Target, an ASCH domain-containing protein from bacteria: MPALSIRQPWAWLIVHGHKDIENRDWPTNFRGRLLVHAGQTMARRYYDETCEELLRMGLLPASMPAYEDLPRGGFVGWAHVTDCRQHHPSPWKQDGSHGFVLRDSSPIPFVPFKGRLGFFNVPKEAVPS

Starting antibody Fv: VH: EVQLVQSGAEVKKPGASVKVSCKASGYISTYFVIHWVRQAPGQGLEWIGGINLNNGFTVYRRKFQGRVTMTADTSTSTVYMELSSLRSEDTAVYYCARPEGTLGLPVWGQGTLVTVSS VL: DVQVTQSPSSLSASVGDRVTITCRSSQSLRYRNGKDLLSWYLHKPGKAPQLLIYEASKRASGVPDRFSGSGSGTDFTLTISSLQPEDFATYYCMQNIKLPITFGQGTKVEIK

The predicted pose of the binder on its target:
């Protein structure tokens, strides 16, 4: 199963259907179902600054977890990569990035797992369903 | 389509507190962020702070820190702004507004006049 | 804090006139998605502010095409191509790039 490691809180925003773009400095031809891995690193300052930006923009979901409640270093859900675009109207798209367009995201119970750079393959046994 | 409906005008004495409500109608979204903005007579618009409904995250403008408290009730889709230790300078129309990404503030409540006089 | 300054503070104009209002920011308003987070509002006494222009140049839904916005970075302009009786109001620019959100001091457009 293909997986991608994404920094919190962005991983949570993706798997709960709020964030529809994953920004990378490299393009992809991959399309299909993606296992979302929450990266290990998230400083409290980074979380706080991200929440302030999202609050300012009106993009902070009502259900956004506290810093202490965001899981890190494992699988958190699924997304479906439908396209890769350099331009997209979503407020989640960064200028100058390759935006992976996402839909049909869903959360799963957290599964600890060591992440890797880029797309990586995960045995089917590593995720319970 | 979201509409914001605020509580009615209030008259307060210096030193009192006021609590203004802002109820969202038609709100089914997983987002609920409200900013508060005021306008004193003869003055411009002044941002006070903002609140996320469900996780309690708030940011207050520095000059209001310690006097303002924002709270929310998810069951009624209502946000409250409480301003304490009122002064005559706090006489203003208080607006709630909903930010929408890069659109800025497309949705505003009708305003609540708060008058502070002895 | 990011300061935004409007010019002029007030102006007198007649119906049919072209009106131009400027807004200058103390720092760039360019957001990470490449868009300028500068918006314009119309405000009349007893009413809520009404969004006219967002992202420096885009008209909000239902706003007449006589309203246009231009500029980028730090210098922005609101133009009313042919002033109508309902356009006599106070106009505000607002930056939304950093907290605290800040508004210009306002430009009152009055009947000549």
């Amino acid at each position: 199963m293909p997986a991608l490691s994404i920094r919190q809180p962005w991983a949570w925003l993706i798997v709960h259907g709020h964030k529809d773009i994953e920004n990378r400095d490299w393009p992809t031809n991959f399309r299909g179902r993606l296992l979302v891995h929450a990266g290990q690193t998230m400083a409290r300052r980074y979380y706080d600054e991200t929440c302030e930006e999202l609050l300012r923009m009106g993009l902070l979901p009502a259900s956004m977890p506290a810093y202490e409640d965001l899981p890190r270093g494992g699988f958190v859900g699924w997304a479906h990569v439908t396209d890769c675009r350099q331009h997209h109207p979503s407020p989640w798209k960064q200028d100058g990035s390759h935006g992976f367009v996402l839909r049909d995201s869903s959360p799963i119970p957290f599964v600890p797992f060591k992440g890797r750079l880029g797309f990586f393959n995960v045995p089917k046994e590593a995720v319970p369903s | 389509e979201v509409q914001l409906v605020q509580s009615g005008a209030e008259v307060k004495k210096p030193g009192a507190s006021v609590k203004v409500s802002c109820k969202a109608s038609g709100y089914i979204s997983t987002y609920f962020v409200i900013h508060w903005v005021r306008q004193a007579p003869g003055q411009g618009l002044e941002w006070i702070g903002g609140i996320n409904l469900n996780n309690g995250f708030t940011v207050y403008r520095r000059k209001f820190q310690g006097r303002v408290t924002m709270t929310a009730d998810t069951s009624t889709s209502t946000v409250y702004m409480e301003l304490s230790s009122l002064r005559s300078e706090d006489t203003a129309v208080y607006y709630c507004a909903r930010p929408e990404g890069t659109l800025g503030l497309p949705v505003w409540g009708q305003g609540t006049l708060v008058t502070v006089s002895s | 804090d990011v300061q935004v300054t409007q010019s002029p503070s007030s102006l007198s104009a007649s119906v049919g006139d072209r009106v131009t209002i400027t807004c200058r920011s103390s720092q760039s308003l360019r957001y990470r998605n490449g868009k300028d987070l500068l918006s314009w509002y119309l405000h009349k006494p007893g009413k809520a502010p009404q969004l006219l222009i967002y992202e420096a140049s885009k008209r909000a839904s239902g706003v007449p095409d006589r309203f246009s916005g231009s500029g980028s970075g730090t210098d922005f302009t609101l133009t009313i191509s042919s002033l109508q009786p309902e356009d006599f109001a106070t106009y505000y620019c607002m930056q939304n790039i950093k907290l605290p959100i800040t508004f210009g001091q306002g430009t009152k457009v009055e009947i000549k």

The site centred on a target helix carrying E53, L55, R56 and M57 and the loop after it, G58 to S63, with H18 and the P91 to D95 loop on the flanks. Target residues have no prefix, while antibody residues take H: or L: for the heavy or light chain, numbered sequentially along each. All structures were computed, and every statement about binding rests on a prediction, not a measurement.

At the start, CDR-H1 and CDR-H2 covered L55 and the loop, and CDR-H3 met M57 and G58. CDR-L3 gathered around R56, while CDR-L1 reached E53, M57 and D95.

The mutant H:Y31E+L:I97L was predicted to diminish binding. In CDR-H1, the tyrosine had rested against L59, L60 and P61 and hydrogen-bonded to the H18 backbone. Glutamate kept the loop contacts but lost that bond, whereas L:L97 in CDR-L3 preserved its main-chain bond to R56. The missing link to H18 seemed the likelier cause, though the mutations were not separated.

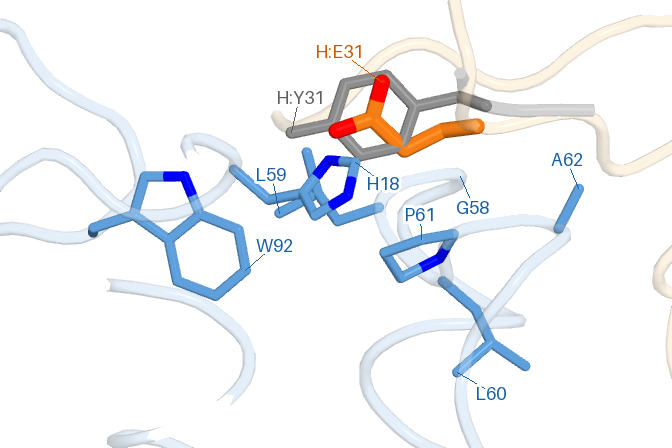
H:Y31E beside H18 and L59 to P61, with the old side chain gray, the new one orange and target residues blue. Only one of the repeated predictions is pictured each time, with dashes for its possible hydrogen bonds; the text follows the consensus of the predictions, so the two can differ.

With L:N33Y, predicted affinity fell. This CDR-L1 asparagine had only grazed P91, K93, Q94 and D95, and the mutant could not be placed reliably on the target. A large ring may fit poorly beside that loop, but there were no trustworthy new contacts to confirm it.

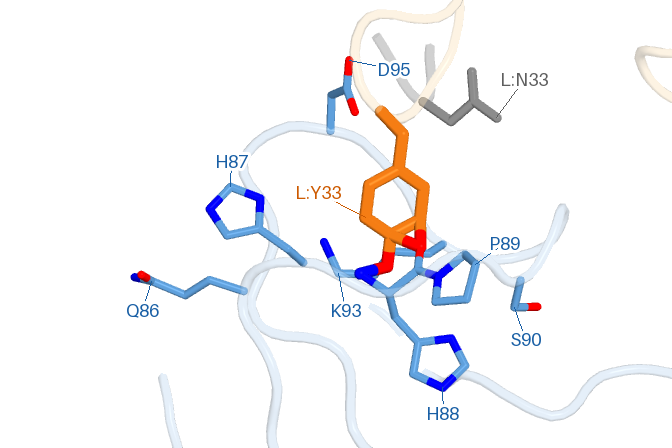
L:N33Y near target residues S90, K93 and D95.

H:G50K+L:G34P was far less likely to bind, by the model. The glycines had lain just within reach of L55 and D95, respectively, and no dependable pose emerged once they were replaced. Lysine could crowd CDR-H2 against the helix, and proline could distort the CDR-L1 turn. Either might have been enough.

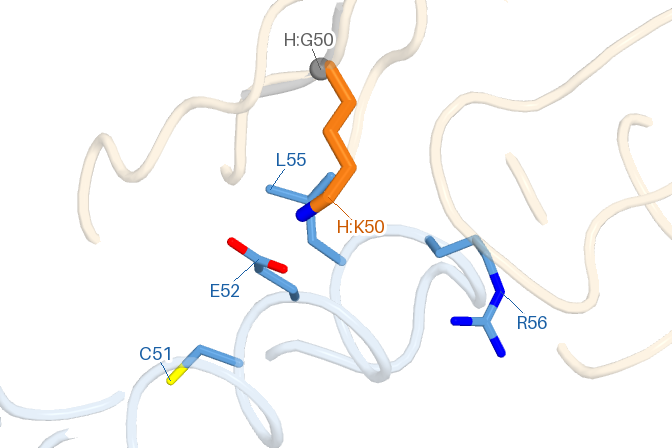
H:G50K laid onto the parent's pose, facing C51, E52, L55 and R56.

Predicted binding was weaker for H:F32L+H:E100P. The original residues had brushed L60 and M57, respectively, and neither replacement held a consistent contact. Their neighbours lost more: H:V33 left G58, H:P99 left M57, and H:H35 gave up its hydrogen bond to the R56 backbone. One or both positions probably help shape the loops that meet the target.

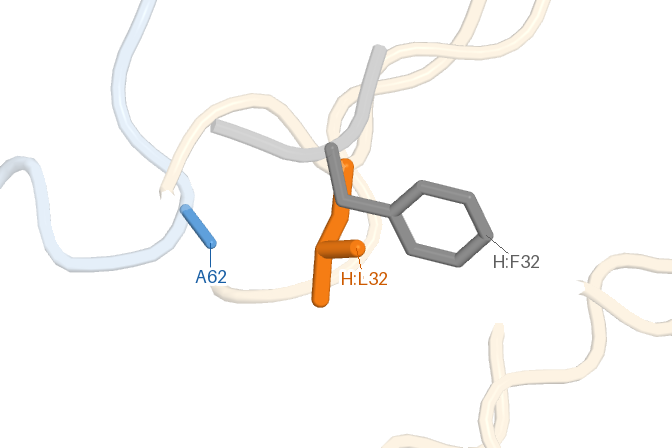
H:F32L with target residue A62.

H:N52Q was predicted to boost binding, and it became the parent. The CDR-H2 asparagine had hydrogen-bonded to the backbone of L60 and P61. Glutamine, a methylene longer, kept the bond and packing at L60, released P61 and leaned on A62. Nearby, H:Y31 now bonded to the H18 side chain. The extra reach may have let both heavy-chain loops settle more comfortably.

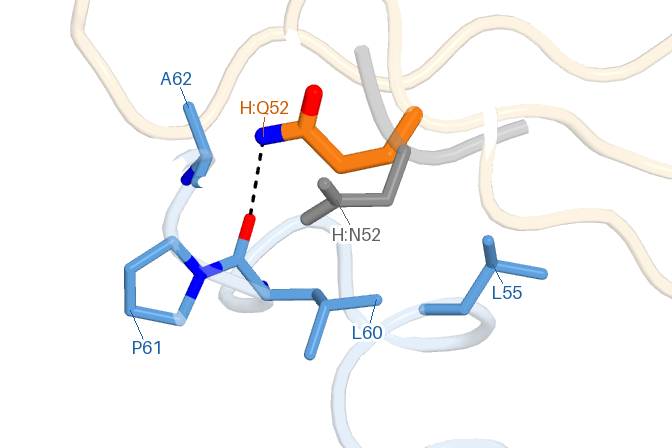
H:N52Q among L55, L60, P61 and A62.

Against this new parent, H:G101L+L:I97L lowered predicted affinity. Both positions kept their main-chain bonds, to M57 and R56, and the CDR-H3 leucine added contacts with L59 and P91. H:N55 also gained a bond to the P61 backbone. However, H:H35 lost both L55 and the R56 backbone, and H:P99 lost M57. Added bulk at the edge may have unseated the centre.

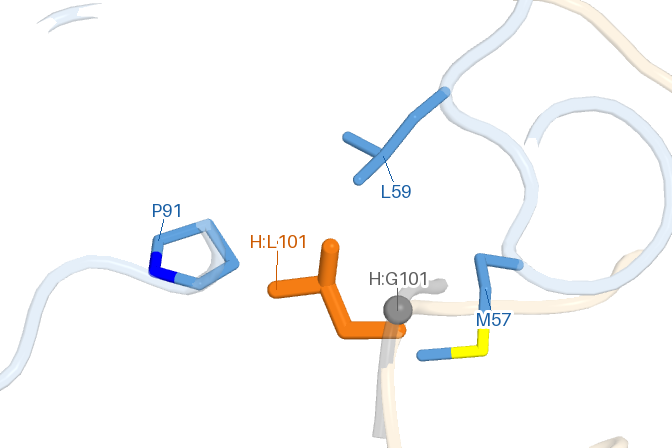
H:G101L next to M57, L59 and P91.

L:Y31L made the antibody less likely to bind, by the model. The CDR-L1 tyrosine had lain across E53 and M57 and hydrogen-bonded to E53. Leucine, shorter and without a hydroxyl, kept only a glancing contact with M57, and the neighbouring salt bridge from L:R32 to E53 disappeared too. The tyrosine thus appeared to organize the polar contacts around that glutamate.

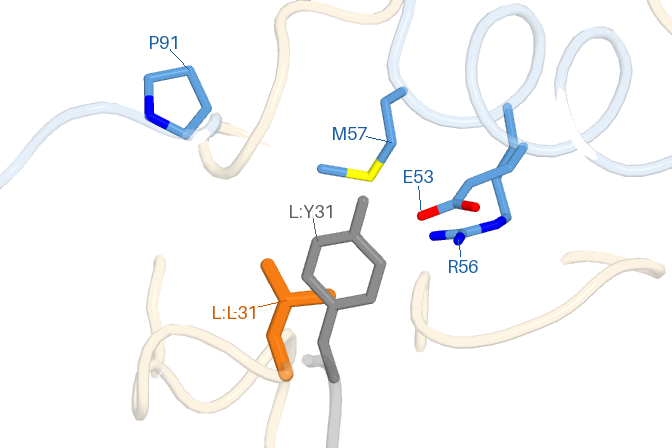
L:Y31L with E53, R56, M57 and P91.

For H:Y31W, predicted binding was weaker. Tryptophan touched H18, L59, L60 and P61, as tyrosine had, but made no hydrogen bond to H18. Glutamate had also failed to bond there, which suggested that a well-placed polar tip mattered more at this position than a larger aromatic surface.

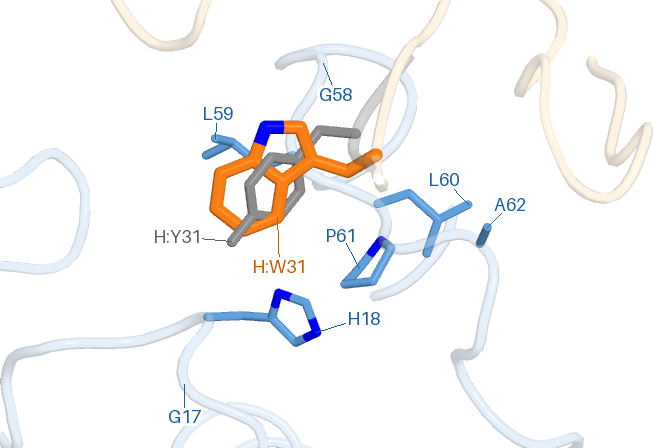
H:Y31W beside H18, L59, L60 and P61.

Predicted affinity fell sharply with H:P99Q+L:N96E. In the parent, the CDR-H3 proline sat against M57 and G58, while the CDR-L3 asparagine flanked R56 and bonded to it through its main chain. A glutamate near an arginine looks attractive, yet the model found no convincing arrangement for this complex. Losing the rigid proline or partly burying a charge might be responsible, and the paired change could not distinguish them.

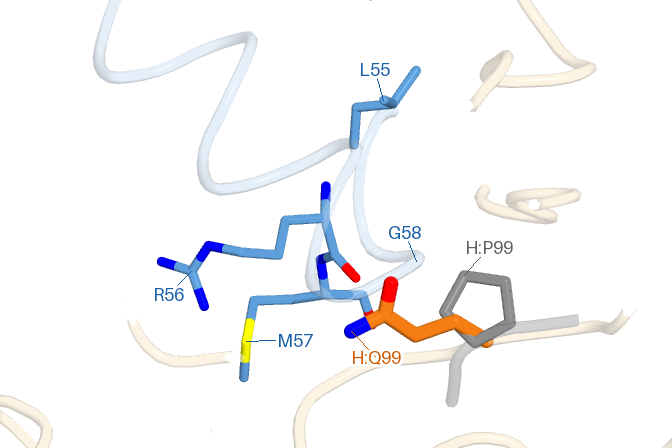
H:P99Q superimposed on the parent's pose, alongside L55 to G58.

H:G50E was predicted to diminish binding greatly. Glycine had made only marginal contact with L55, and the glutamate mutant had no reliable docking geometry. Here the CDR-H2 position was changed alone. Since the earlier mutant containing lysine had fared similarly, lack of room was a more plausible explanation than the sign of the charge.

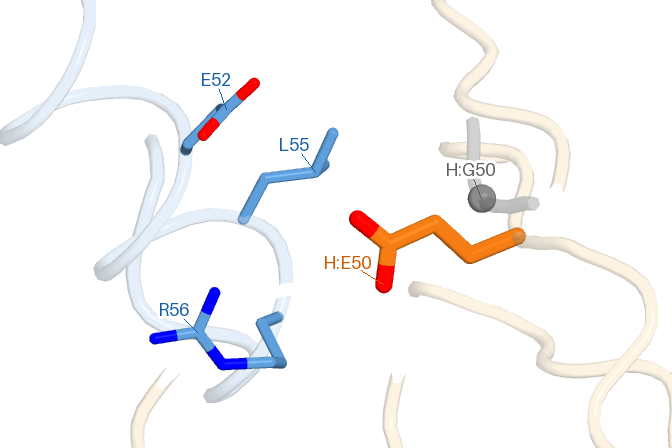
H:G50E near E52, L55 and R56.

H:T102Y+L:R32Y gave much weaker predicted binding. Where threonine had skimmed M57, H:Y102 pressed against M57 and P91 and bonded to the P91 backbone. L:Y32 kept the main-chain bond to D95, but exchanged the arginine's W10 contact and E53 salt bridge for a contact with Q94. H:H35 again lost L55 and R56, and H:P99 lost M57. The new peripheral contacts apparently could not pay for the charge pair and the disturbed centre.

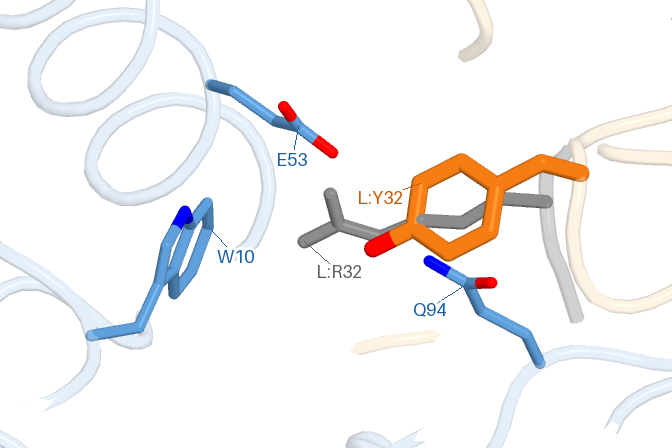
L:R32Y with W10, E53 and Q94.

With H:T30D+H:Y31K, predicted affinity rose, and both mutations were carried forward. Aspartate kept the threonine's main-chain bond to A62. Lysine did much of the tyrosine's job, lying along L59, L60 and P61 and hydrogen-bonding to H18, as suits a long aliphatic stem with a donor at its end. H:H35 shifted its packing from L55 to R56. These modest changes did not clearly explain the gain, and neither mutation could be credited alone.

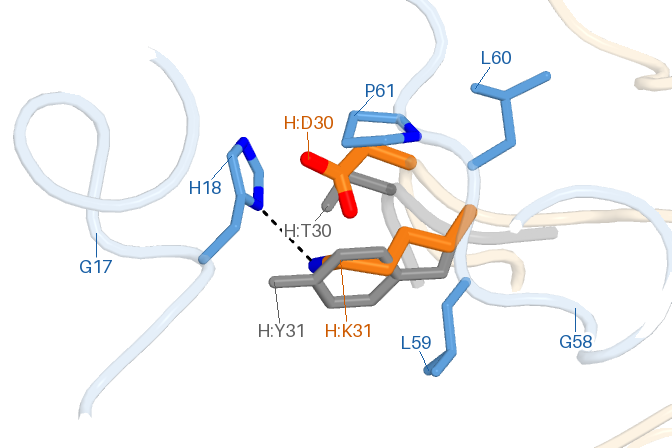
H:T30D+H:Y31K beside H18 and G58 to P61.

H:N55S+H:F57Y was more likely to bind, by the model, and became the parent in turn. In CDR-H2, serine stayed against A62 but dropped the asparagine's hydrogen bond to its backbone. Tyrosine retained the phenylalanine's contacts with L55 and L60 and also reached C51, which the parent did not. Fuller coverage of this hydrophobic patch may have helped, although the serine could have contributed as well.

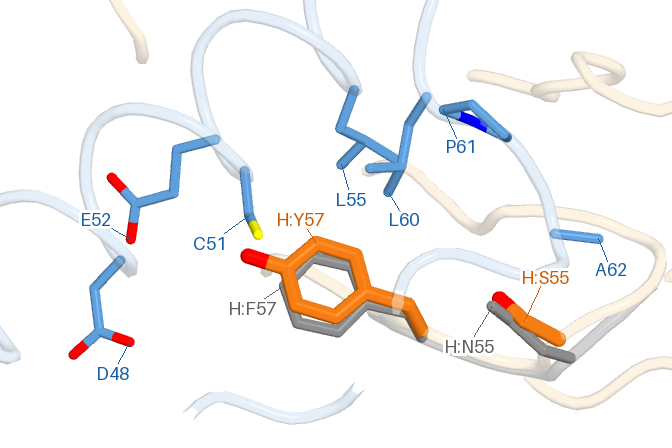
H:N55S+H:F57Y with C51, L55, L60 and A62.

L:I97L+L:I101L left predicted binding about the same, so the parent stood. Both CDR-L3 leucines treated R56 as the isoleucines had, the first through a main-chain bond and the second through packing. H:P99 gained contact with R56, while L:L37 drew away from M57 and L:N96 no longer packed against R56. This region seemed tolerant of a change in side-chain branching.

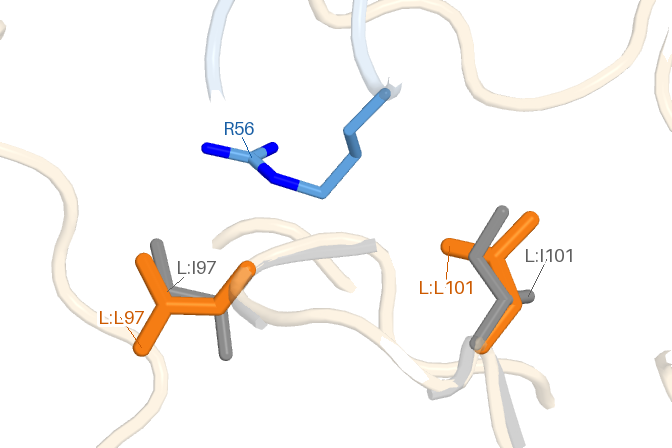
L:I97L+L:I101L around R56.

Predicted affinity hardly moved with L:L99Q, which was not kept. The CDR-L3 leucine had bordered R56, whereas glutamine lay against E52. Hydrogen bonds appeared from H:D30 to S63 and from L:N96 to R56, and H:Q52 moved its packing from L60 to L55. Meanwhile H:S55 lost A62 and H:Y57 lost C51, so gains and losses may have cancelled.

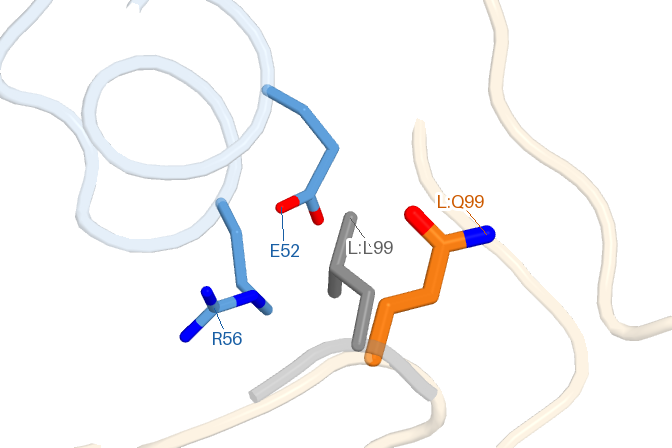
L:L99Q with E52 and R56.

H:N54W+L:I97L was about as likely to bind as the parent, by the model, and was not adopted. Tryptophan turned a faint CDR-H2 contact with A62 into closer packing. L:L97 once more kept the bond to R56, which uses the main chain and so need not depend on the side chain.

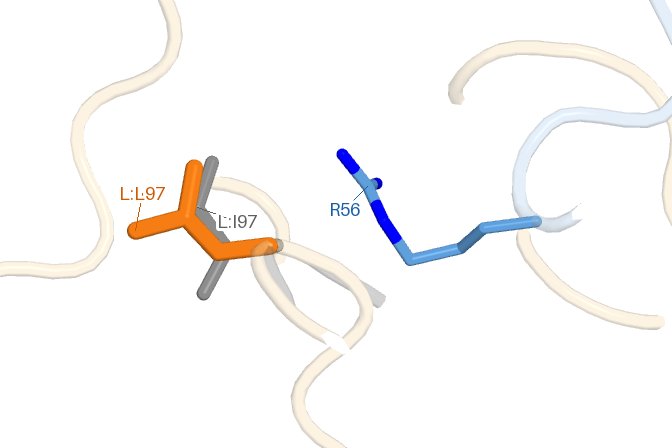
L:I97L next to R56.

H:N54W alone also left predicted affinity essentially unchanged, and the parent was retained. The indole again rested on A62, where a small alanine probably offered it little surface to bury. Comparison with the preceding mutant indicated that L:I97L was close to neutral, pointing to its heavy-chain partners as the likelier causes of the earlier losses.

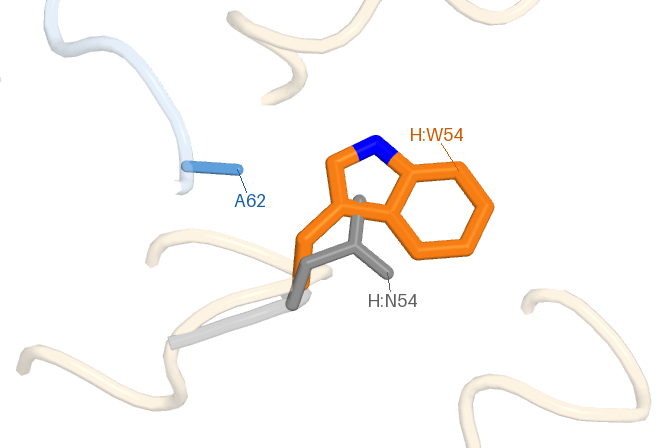
H:N54W next to A62.

The best design carried H:T30D+H:Y31K+H:N52Q+H:N55S+H:F57Y, with the light chain unchanged. Its interface was modelled with confidence, and its predicted binding was far stronger than that of the starting antibody.

Final sequence: VH: EVQLVQSGAEVKKPGASVKVSCKASGYISDKFVIHWVRQAPGQGLEWIGGIQLNSGYTVYRRKFQGRVTMTADTSTSTVYMELSSLRSEDTAVYYCARPEGTLGLPVWGQGTLVTVSS VL: DVQVTQSPSSLSASVGDRVTITCRSSQSLRYRNGKDLLSWYLHKPGKAPQLLIYEASKRASGVPDRFSGSGSGTDFTLTISSLQPEDFATYYCMQNIKLPITFGQGTKVEIK

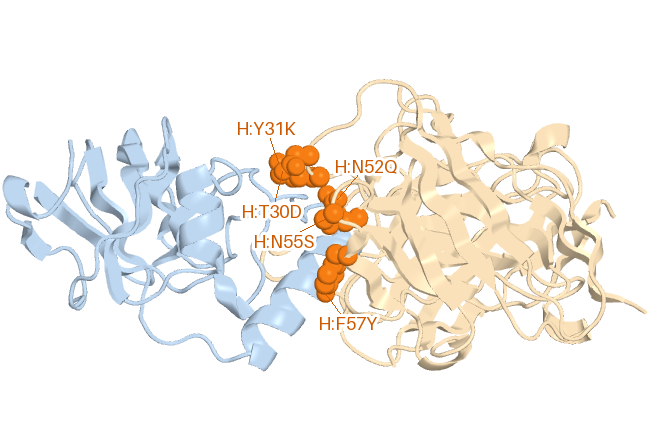
The whole final complex, with the target pale blue, the antibody pale orange and side chains that differ from the start as orange spheres.

For this target, the predictions favored a binder that held both the end of the helix and the following loop. At H:31 they preferred a side chain able to lie along L59 to P61 and hydrogen-bond to H18, as tyrosine and lysine did, with lysine plus H:D30 doing best. In CDR-H2 they favored glutamine at H:52 to reach the L60 backbone, and a small H:S55 together with an aromatic H:Y57 over C51, L55 and L60. On the helix, they favored keeping the hydroxyl of L:Y31 and the positive charge of L:R32 at E53, H:H35 and CDR-L3 around R56, and the compact H:P99 and H:G101 at M57.

The substitutions tried at H:54, L:97, L:99 and L:101 made little predicted difference. The model disfavored long charged side chains at H:50, tyrosine at L:33, and loss of the polar links to H18 or E53. Mutants with bulkier CDR-H3 residues reaching toward P91 also fared poorly, so extra contact at the rim is best avoided when it comes at the expense of the hold on L55, R56 and M57.